Researcher: The surface in question is a mostly loop-built, greasy patch rich in proline, methionine and cysteine, on a DUF411 domain-containing protein from an Acidobacteriota bacterium. A 79-residue minibinder is modelled against it.
Target sequence: MRSKRILAALIATASLTAAPVAQQRRAADPVVEVFKTSTCGCCSKWIDHLRSAGFSVSFIDMPQAELDKLKAKRGVPAVVHSCHTALLGRYVLEGHIPASEVKRLLREQPNVVGIAVPGMPPGSPGMEVAERDLPTYNVLSFDKQGRTRVFSTQKP
Starting binder: MRLTIYFSKDLTEKEKKEAKEVAEELLEEYFPDLDPDDYDEVQIILFGDGDNFMVSVYVKTKGGPYQFLAMFEFPKKLQ
Which residues cover the patch at the outset?

Modeller: Mostly the binder's strands. Its Tyr6 and Ile45 lie on target Pro122, and Tyr6 also reaches Glu131 and Leu134. Binder Met54, Ser56 and Met71 gather around target Met120, while Phe68 covers Pro118 and Gly119. The Tyr58 side chain hydrogen-bonds to the target backbone at Pro118 and Met120, and Asp49 does the same at Gly41. At the edges, Lys9 lies along Glu128, Val129 and Ala130, and Tyr66 rests on Pro135. All of this, structures and binding effects alike, is computed; none of it has been measured.

Researcher: Take Ser8→Ala/Met54→Lys first. What do the old residues do?

Modeller: Ser8, in a loop, only grazes target Glu128 and Val129. Met54, on the third strand, packs against target Met120. The double mutant shows a large predicted loss, so the starting design remains the baseline. The model no longer settles on a trustworthy arrangement, so there are no new contacts to read. One possibility is that a charged lysine sits less easily than methionine beside Met120, but the pair isn't separated.

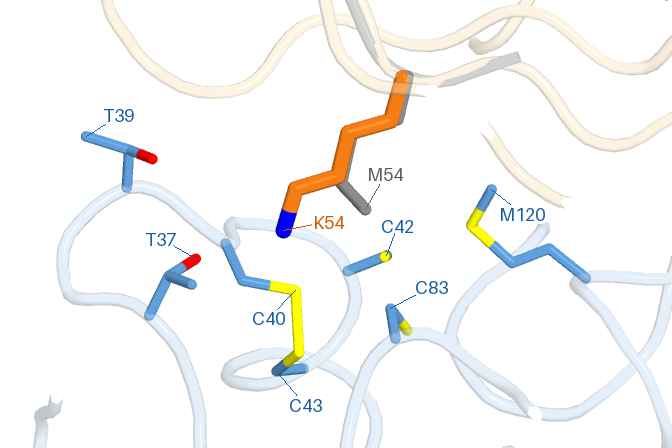
Met54→Lys laid onto the starting design's pose, with the old side chain gray, the new one orange and target residues, including Met120, Cys40 and Cys83, blue. Here and below, any dashes link polar atoms that lie close in one sampled model; the text follows the consensus of the predictions, so the two can differ.

Researcher: What about Met54→Tyr/Ser56→Gln, on the same strand?

Modeller: Both old residues pack on target Met120, and the Ser56 side chain also hydrogen-bonds to that residue's backbone. This mutant is predicted to bind worse, a plain loss, and the baseline stands. Its placement is too uncertain to say what Tyr54 or Gln56 would touch. Perhaps the added size crowds the surface around Met120.

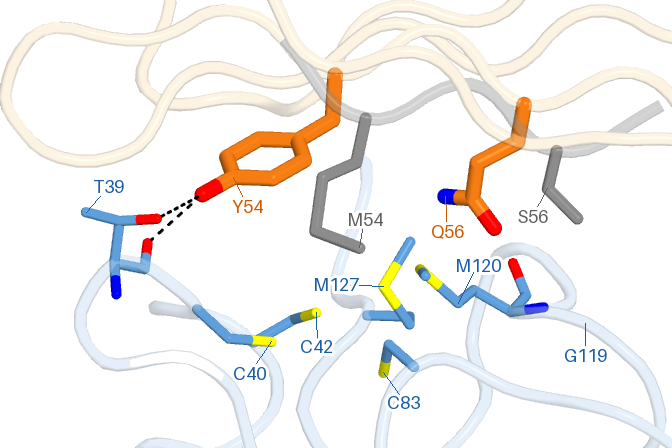
Met54→Tyr and Ser56→Gln near target Met120, Gly119 and Cys83.

Researcher: And Phe7→Val/Tyr66→Leu?

Modeller: Phe7 just brushes target Val129; Tyr66, in a loop, packs on target Pro135. The predicted binding is about level, and the baseline is kept. Val7 still brushes Val129, and Leu66 lightly touches Pro121, Pro135 and Thr136. Elsewhere, binder Tyr6 gains Val129 while Phe47 and Tyr58 gain Met120, but Phe47 loses Lys45 and Glu73 loses its hydrogen bond to Thr39. Leucine probably suffices here because it is still greasy against proline.

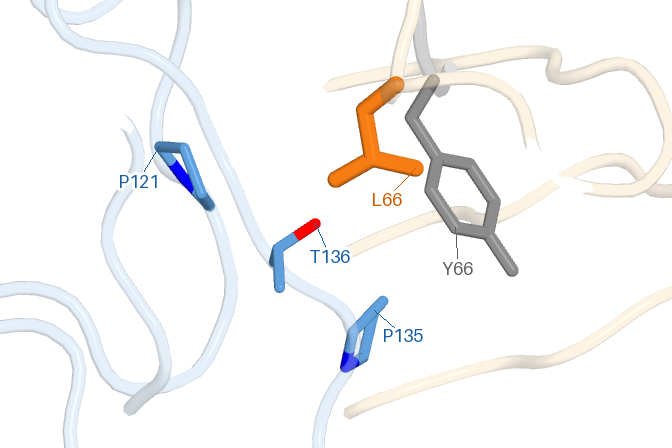
Tyr66→Leu beside target Pro121, Pro135 and Thr136.

Researcher: Now four together: Lys9→Leu/Met54→Lys/Val55→Met/Pro65→Gln.

Modeller: Lys9 packs on target Glu128, Val129 and Ala130. Met54 packs on Met120, Val55 barely reaches it, and Pro65 has no steady contact. The mutant is predicted to bind better, a plain gain, and becomes the baseline. Leu9 covers the same three target residues, Lys54 grazes Thr37, Cys40 and Cys83, Gln65 grazes Asn138, and Met55 touches nothing steadily. Some contacts vanish: Phe47 with Lys45, Met71 with Cys83, and Glu73 with Thr39. A greasy Leu9 plausibly suits Val129 and Ala130, though the gain belongs to the set.

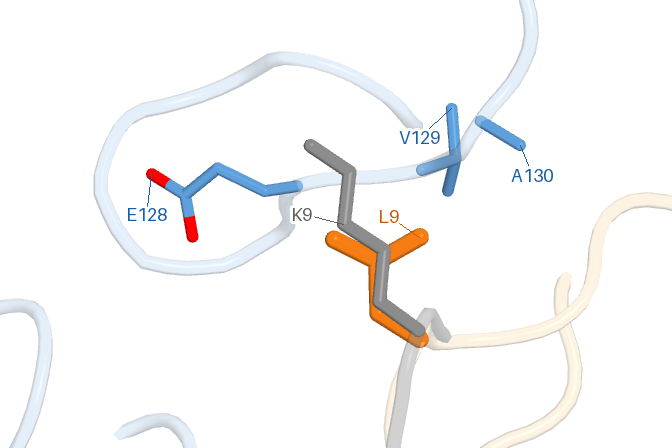
Lys9→Leu against target Glu128, Val129 and Ala130.

Researcher: From there, Leu9→Tyr/Asp49→Tyr/Lys54→Trp/Ser56→Phe brings in four aromatics.

Modeller: Leu9 and Lys54 have the contacts just described. Asp49 hydrogen-bonds to target Thr39 and to the backbone of Cys40, and Ser56 bonds to the backbone of Met120 and packs on it. The outcome is a large predicted loss; the baseline is unchanged. No reliable pose emerges, so the new rings can't be placed. Four bulky side chains at once may simply be too much for the space, and which matters most is unknown.

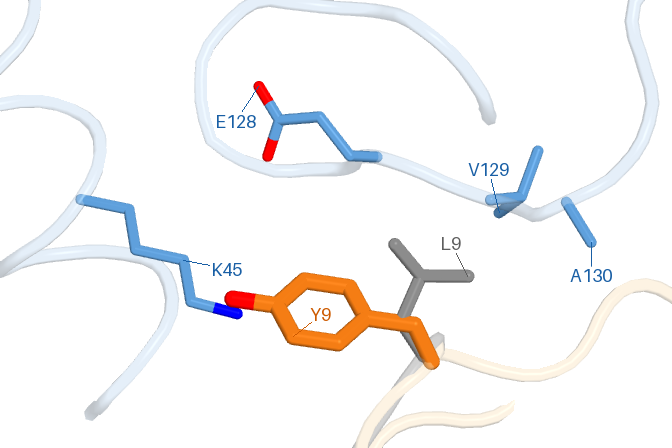
Leu9→Tyr laid onto the baseline's pose, near target Lys45, Glu128, Val129 and Ala130.

Researcher: Next, Phe47→Met/Lys54→Arg/Ser56→Asp/Met71→Ala.

Modeller: In the baseline, Phe47 packs on target Met120 and Met127, and Met71 on Ser82 and Met120. Lys54 makes only light contacts, while Ser56 bonds to and packs on Met120. Predicted binding drops sharply, and this mutant is set aside. Its interface can't be read with confidence. A negative charge at position 56, beside greasy Met120, is one plausible cause among four mutations.

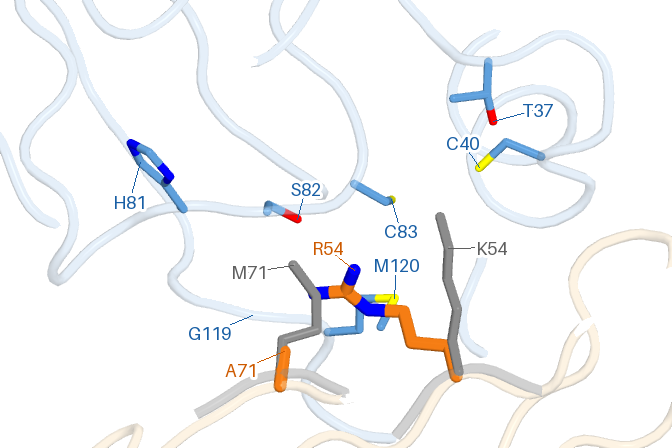
Met71→Ala and Lys54→Arg laid onto the baseline's pose, near target Ser82, Cys83 and Met120.

Researcher: How does Leu9→Glu/Tyr58→Leu fare?

Modeller: Leu9 packs on target Glu128, Val129 and Ala130. Tyr58 packs on Met120 and Pro121, and its side chain hydrogen-bonds to the backbone of Pro118 and Met120. The pair brings a large predicted loss, leaving the baseline in place. Again the model commits to no dependable arrangement. Leucine can't make tyrosine's hydrogen bonds, which may account for part of it, but Glu9 could contribute too.

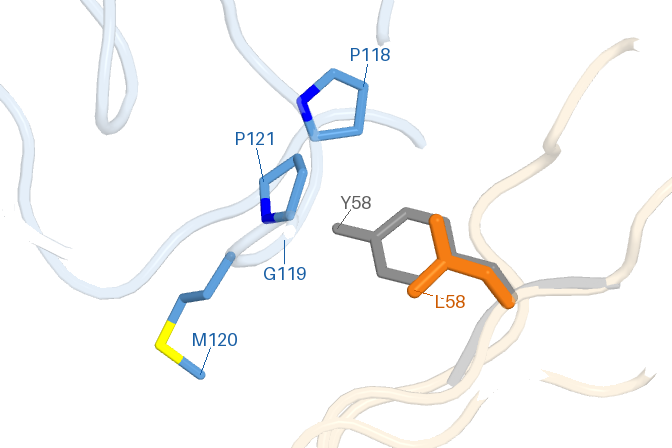
Tyr58→Leu laid onto the baseline's pose, near target Pro118, Gly119, Met120 and Pro121.

Researcher: A single mutation, then: Gln43→Met, on the second strand.

Modeller: Gln43 packs on target Pro122. Swapping it gives a large predicted gain, and the mutant is the new baseline. Met43 keeps Pro122 and adds Pro135. The likely reason is that a greasy side chain suits two prolines better than a polar one, and here the effect belongs to one mutation alone.

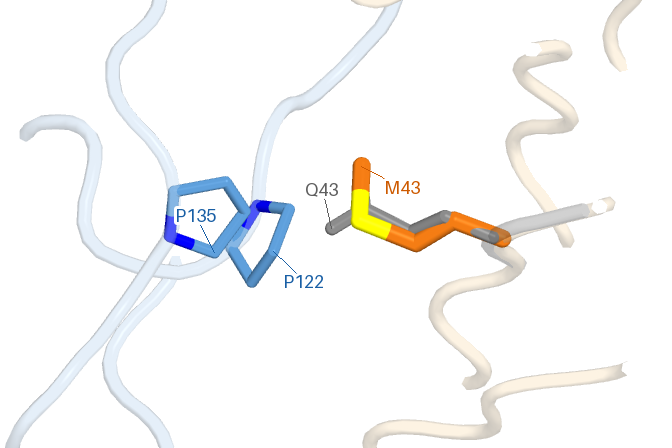
Gln43→Met beside target Pro122 and Pro135.

Researcher: And Phe7→Gly/Phe68→Asn?

Modeller: Phe7 grazes target Val129 and Ala130, whereas Phe68, on the fourth strand, packs on Pro118 and Gly119. This mutant is predicted to bind far worse, so it isn't carried forward. What the new residues touch can't be told from so unsure a model. Asparagine is smaller and polar, probably a poor stand-in for an aromatic ring on Pro118, though Phe7→Gly may share the blame.

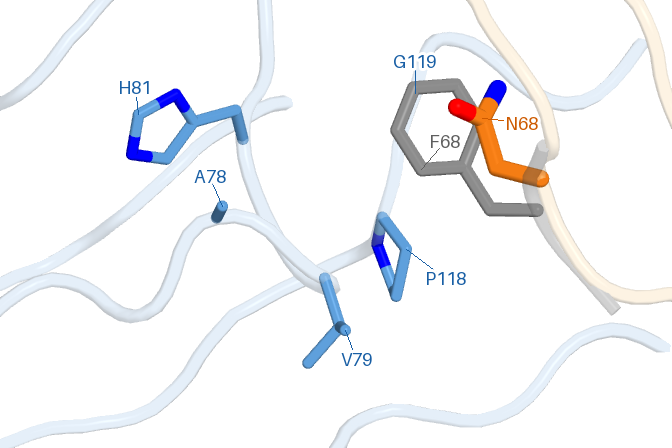
Phe68→Asn laid onto the baseline's pose, near target Pro118, Gly119 and His81.

Researcher: Try Ser8→Arg/Ile45→Val/Phe68→Ile/Met71→Phe.

Modeller: Ser8 touches target Glu128 and Val129 lightly. Ile45 packs on Pro122, Met127 and Val129, Phe68 on Pro118 and Gly119, and Met71 on Ser82 and Met120. A large loss is predicted, and the baseline holds. The complex is too poorly defined to list new contacts. Isoleucine is greasy but lacks phenylalanine's aromatic ring, which might matter at 68; the other three mutations remain possible culprits.

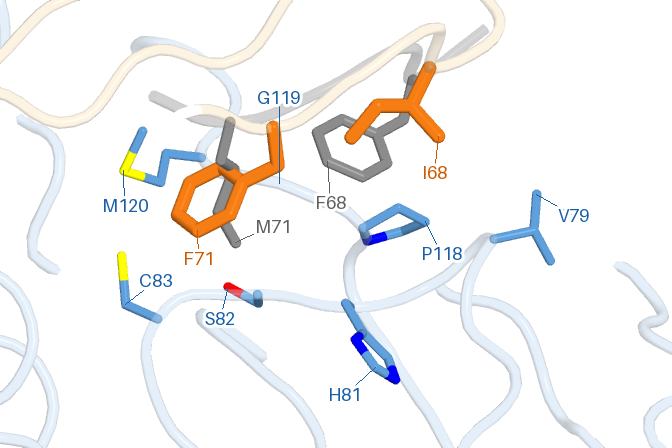
Met71→Phe and Phe68→Ile near target Pro118, Gly119, Ser82 and Met120.

Researcher: What happens with Phe47→Ala/Tyr66→Phe?

Modeller: Phe47 packs on target Cys42, Met120 and Met127; Tyr66 packs on Pro135. The double mutant shows a plain predicted gain and takes over as the baseline. Ala47 merely grazes Met120 and Met127, while Phe66 stays on Pro135. Binder Ile45 and Lys54 now pack on Met120, and the backbones of Leu9 and target Glu128 hydrogen-bond. Perhaps the smaller Ala47 leaves room for its neighbours, but the two mutations aren't tested apart.

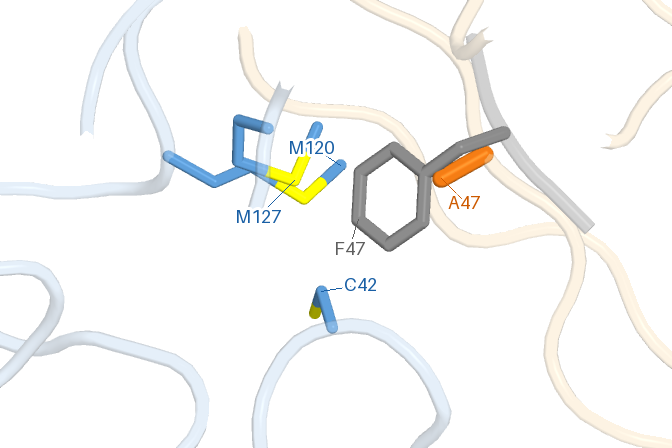
Phe47→Ala near target Cys42, Met120 and Met127.

Researcher: Does Asp40→Glu matter?

Modeller: Asp40 has no steady contact with the target. Predicted binding is essentially unchanged, and the baseline stays. Glu40 touches nothing either, and it keeps the same charge, so a flat result is unsurprising.

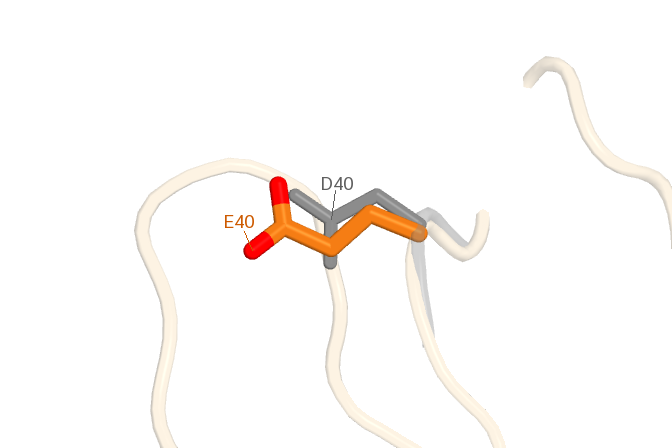
Asp40→Glu, with no target residue close enough to be drawn.

Researcher: Leu26→Ile/Gly48→Leu?

Modeller: Neither Leu26, in the first helix, nor Gly48, on the second strand, steadily contacts the target. The prediction barely moves, so the baseline is retained. Ile26 and Leu48 make no steady contact themselves, which fits the lack of effect.

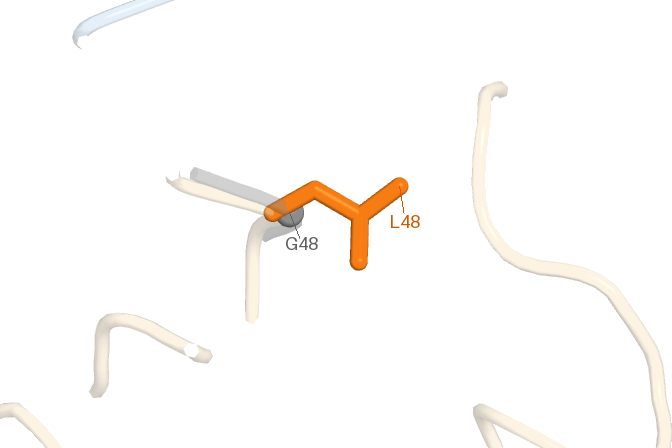
Gly48→Leu, with no target residue close enough to be drawn.

Researcher: Then Ile45→Ala/Leu46→Phe.

Modeller: Ile45 packs on target Met120, Pro122 and Met127; Leu46 has no steady contact. This mutant is predicted to be on a par with the baseline, which remains. Ala45 only skims the same three residues, and Phe46 skims Met120 and Met127. Asp49 gains a hydrogen bond to Thr37 and packs on Cys40. Those additions may offset the lost bulk at 45.

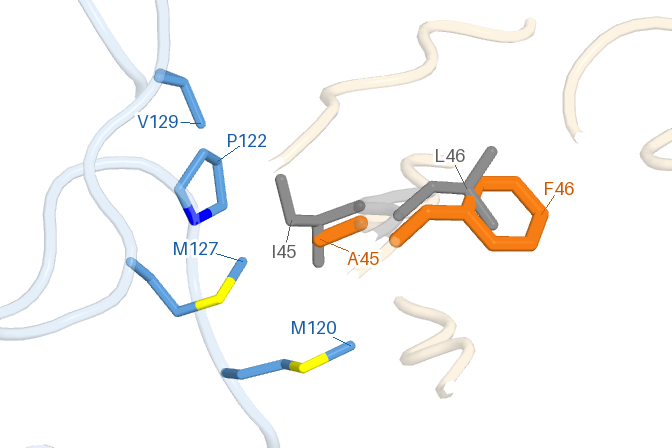
Ile45→Ala and Leu46→Phe near target Met120, Pro122, Met127 and Val129.

Researcher: And Leu46→Phe alone?

Modeller: Leu46 starts, as before, without steady contact. There is no real predicted change, and the baseline is kept. Phe46 just reaches target Met120, and neighbouring Ala47 now packs on Met127. Such light additions probably count for little.

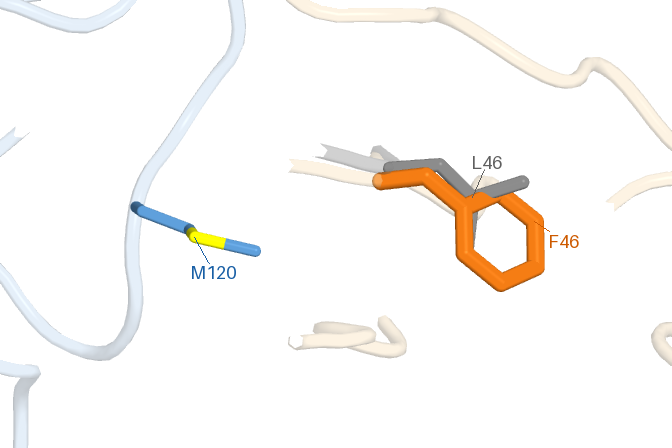
Leu46→Phe near target Met120.

Researcher: Consider Met43→Leu/Asp49→His/Gly50→Thr/Tyr58→Asn.

Modeller: Met43 packs on target Pro122 and Pro135. Asp49 hydrogen-bonds to Thr39 and the backbone of Cys40, Gly50 grazes Thr39, and Tyr58 bonds to the backbone of Pro118 and Met120 and packs on Pro121. The predicted loss is large, and the baseline is untouched. His49 packs on Thr39 and Cys40 without the hydrogen bonds, while Leu43, Thr50 and Asn58 make no steady contact. Phe66 also leaves Pro135, and Met71 leaves Ser82. Asparagine is probably too small to replace Tyr58, though the shares can't be divided.

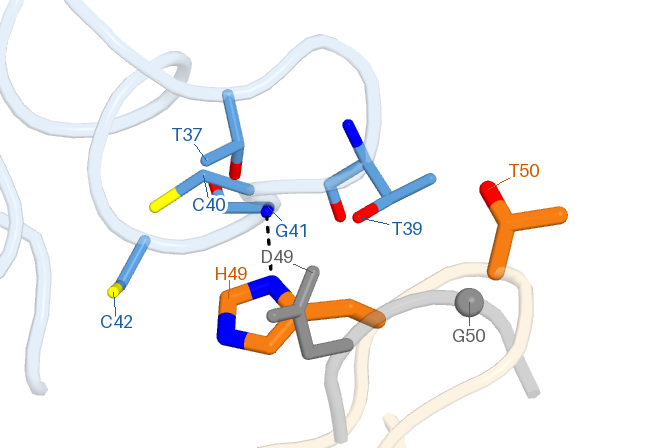
Asp49→His and Gly50→Thr near target Thr37, Thr39 and Cys40.

Researcher: Is Phe68→Tyr any different from the baseline?

Modeller: Phe68 packs on target Pro118 and Gly119. The predicted binding is much the same, and the baseline stays put. Tyr68 covers the same two residues, presumably because it keeps the aromatic ring.

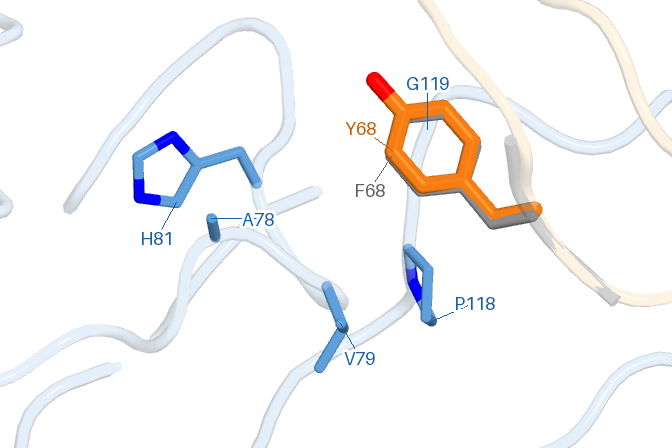
Phe68→Tyr on target Pro118 and Gly119.

Researcher: And Ser8→Ala/Ile45→Ala/Ser56→Ala/Ala70→Glu?

Modeller: Ser8 grazes target Met127, Glu128 and Val129. Ile45 packs on Met120, Pro122 and Met127, Ser56 packs on Met120, and Ala70 touches nothing steadily. Predicted binding is again about equal, so the baseline doesn't change. Ala8 packs on Met127, Ala56 stays on Met120, Ala45 only grazes its old partners, and Glu70 makes no steady contact. Asp49 gains Cys40, but Met71 loses Ser82, Cys83 and Met120. The contacts alone don't explain why losing those costs so little.

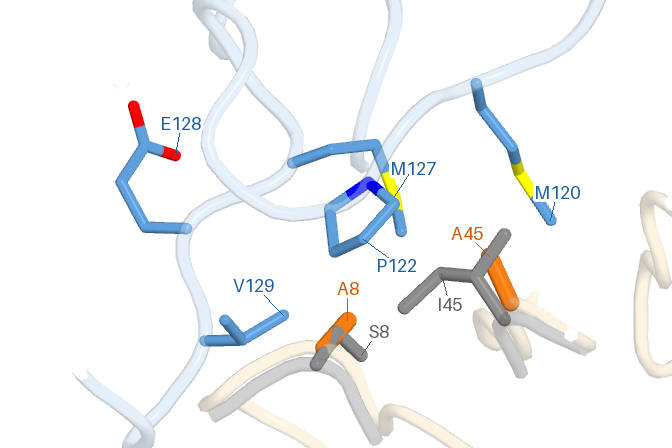
Ile45→Ala and Ser8→Ala near target Met120, Pro122, Met127 and Glu128.

Researcher: Which design is the overall best, then?

Modeller: The Phe47→Ala/Tyr66→Phe mutant, which also carries Lys9→Leu, Gln43→Met, Met54→Lys, Val55→Met and Pro65→Gln. Its predicted gain over the starting design is large.
Best design: MRLTIYFSLDLTEKEKKEAKEVAEELLEEYFPDLDPDDYDEVMIILAGDGDNFKMSVYVKTKGGQFQFLAMFEFPKKLQ

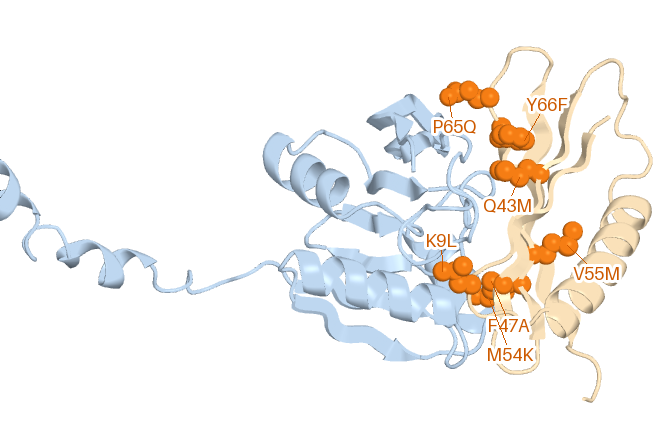
The whole final complex, target pale blue and binder pale orange, with side chains that differ from the start as orange spheres.

Researcher: What does this target want from a binder?

Modeller: The predictions favor greasy side chains over its prolines. Methionine at 43 is the clearest case, because it was tested alone. Position 66 accepts tyrosine, leucine or phenylalanine on Pro135. Position 68 takes phenylalanine or tyrosine equally well, while asparagine and isoleucine appear only in losing groups.

Polar groups matter at particular spots. Tyr58 and Asp49 hydrogen-bond to the target's backbone, and every mutant that replaces either is predicted to be much worse, always with other mutations present. Keeping both is the cautious choice.

Around Met120, small seems safer at 56: serine and alanine hold up, whereas glutamine, phenylalanine and aspartate all come with losses. Alanine at 47 belongs to a gaining pair, and alanine at 45 is tolerated in two combinations. Lysine at 54 appears in both a loss and a gain, so its own worth is unsettled. Leucine at 9 suits the stretch from Glu128 to Ala130, while tyrosine and glutamate there occur only in losing mutants.

What to avoid, then, is added bulk or negative charge at 56, and loss of the ring at 68. Changes at 26, 40, 46 and 48, which scarcely meet the target, are predicted to make little difference.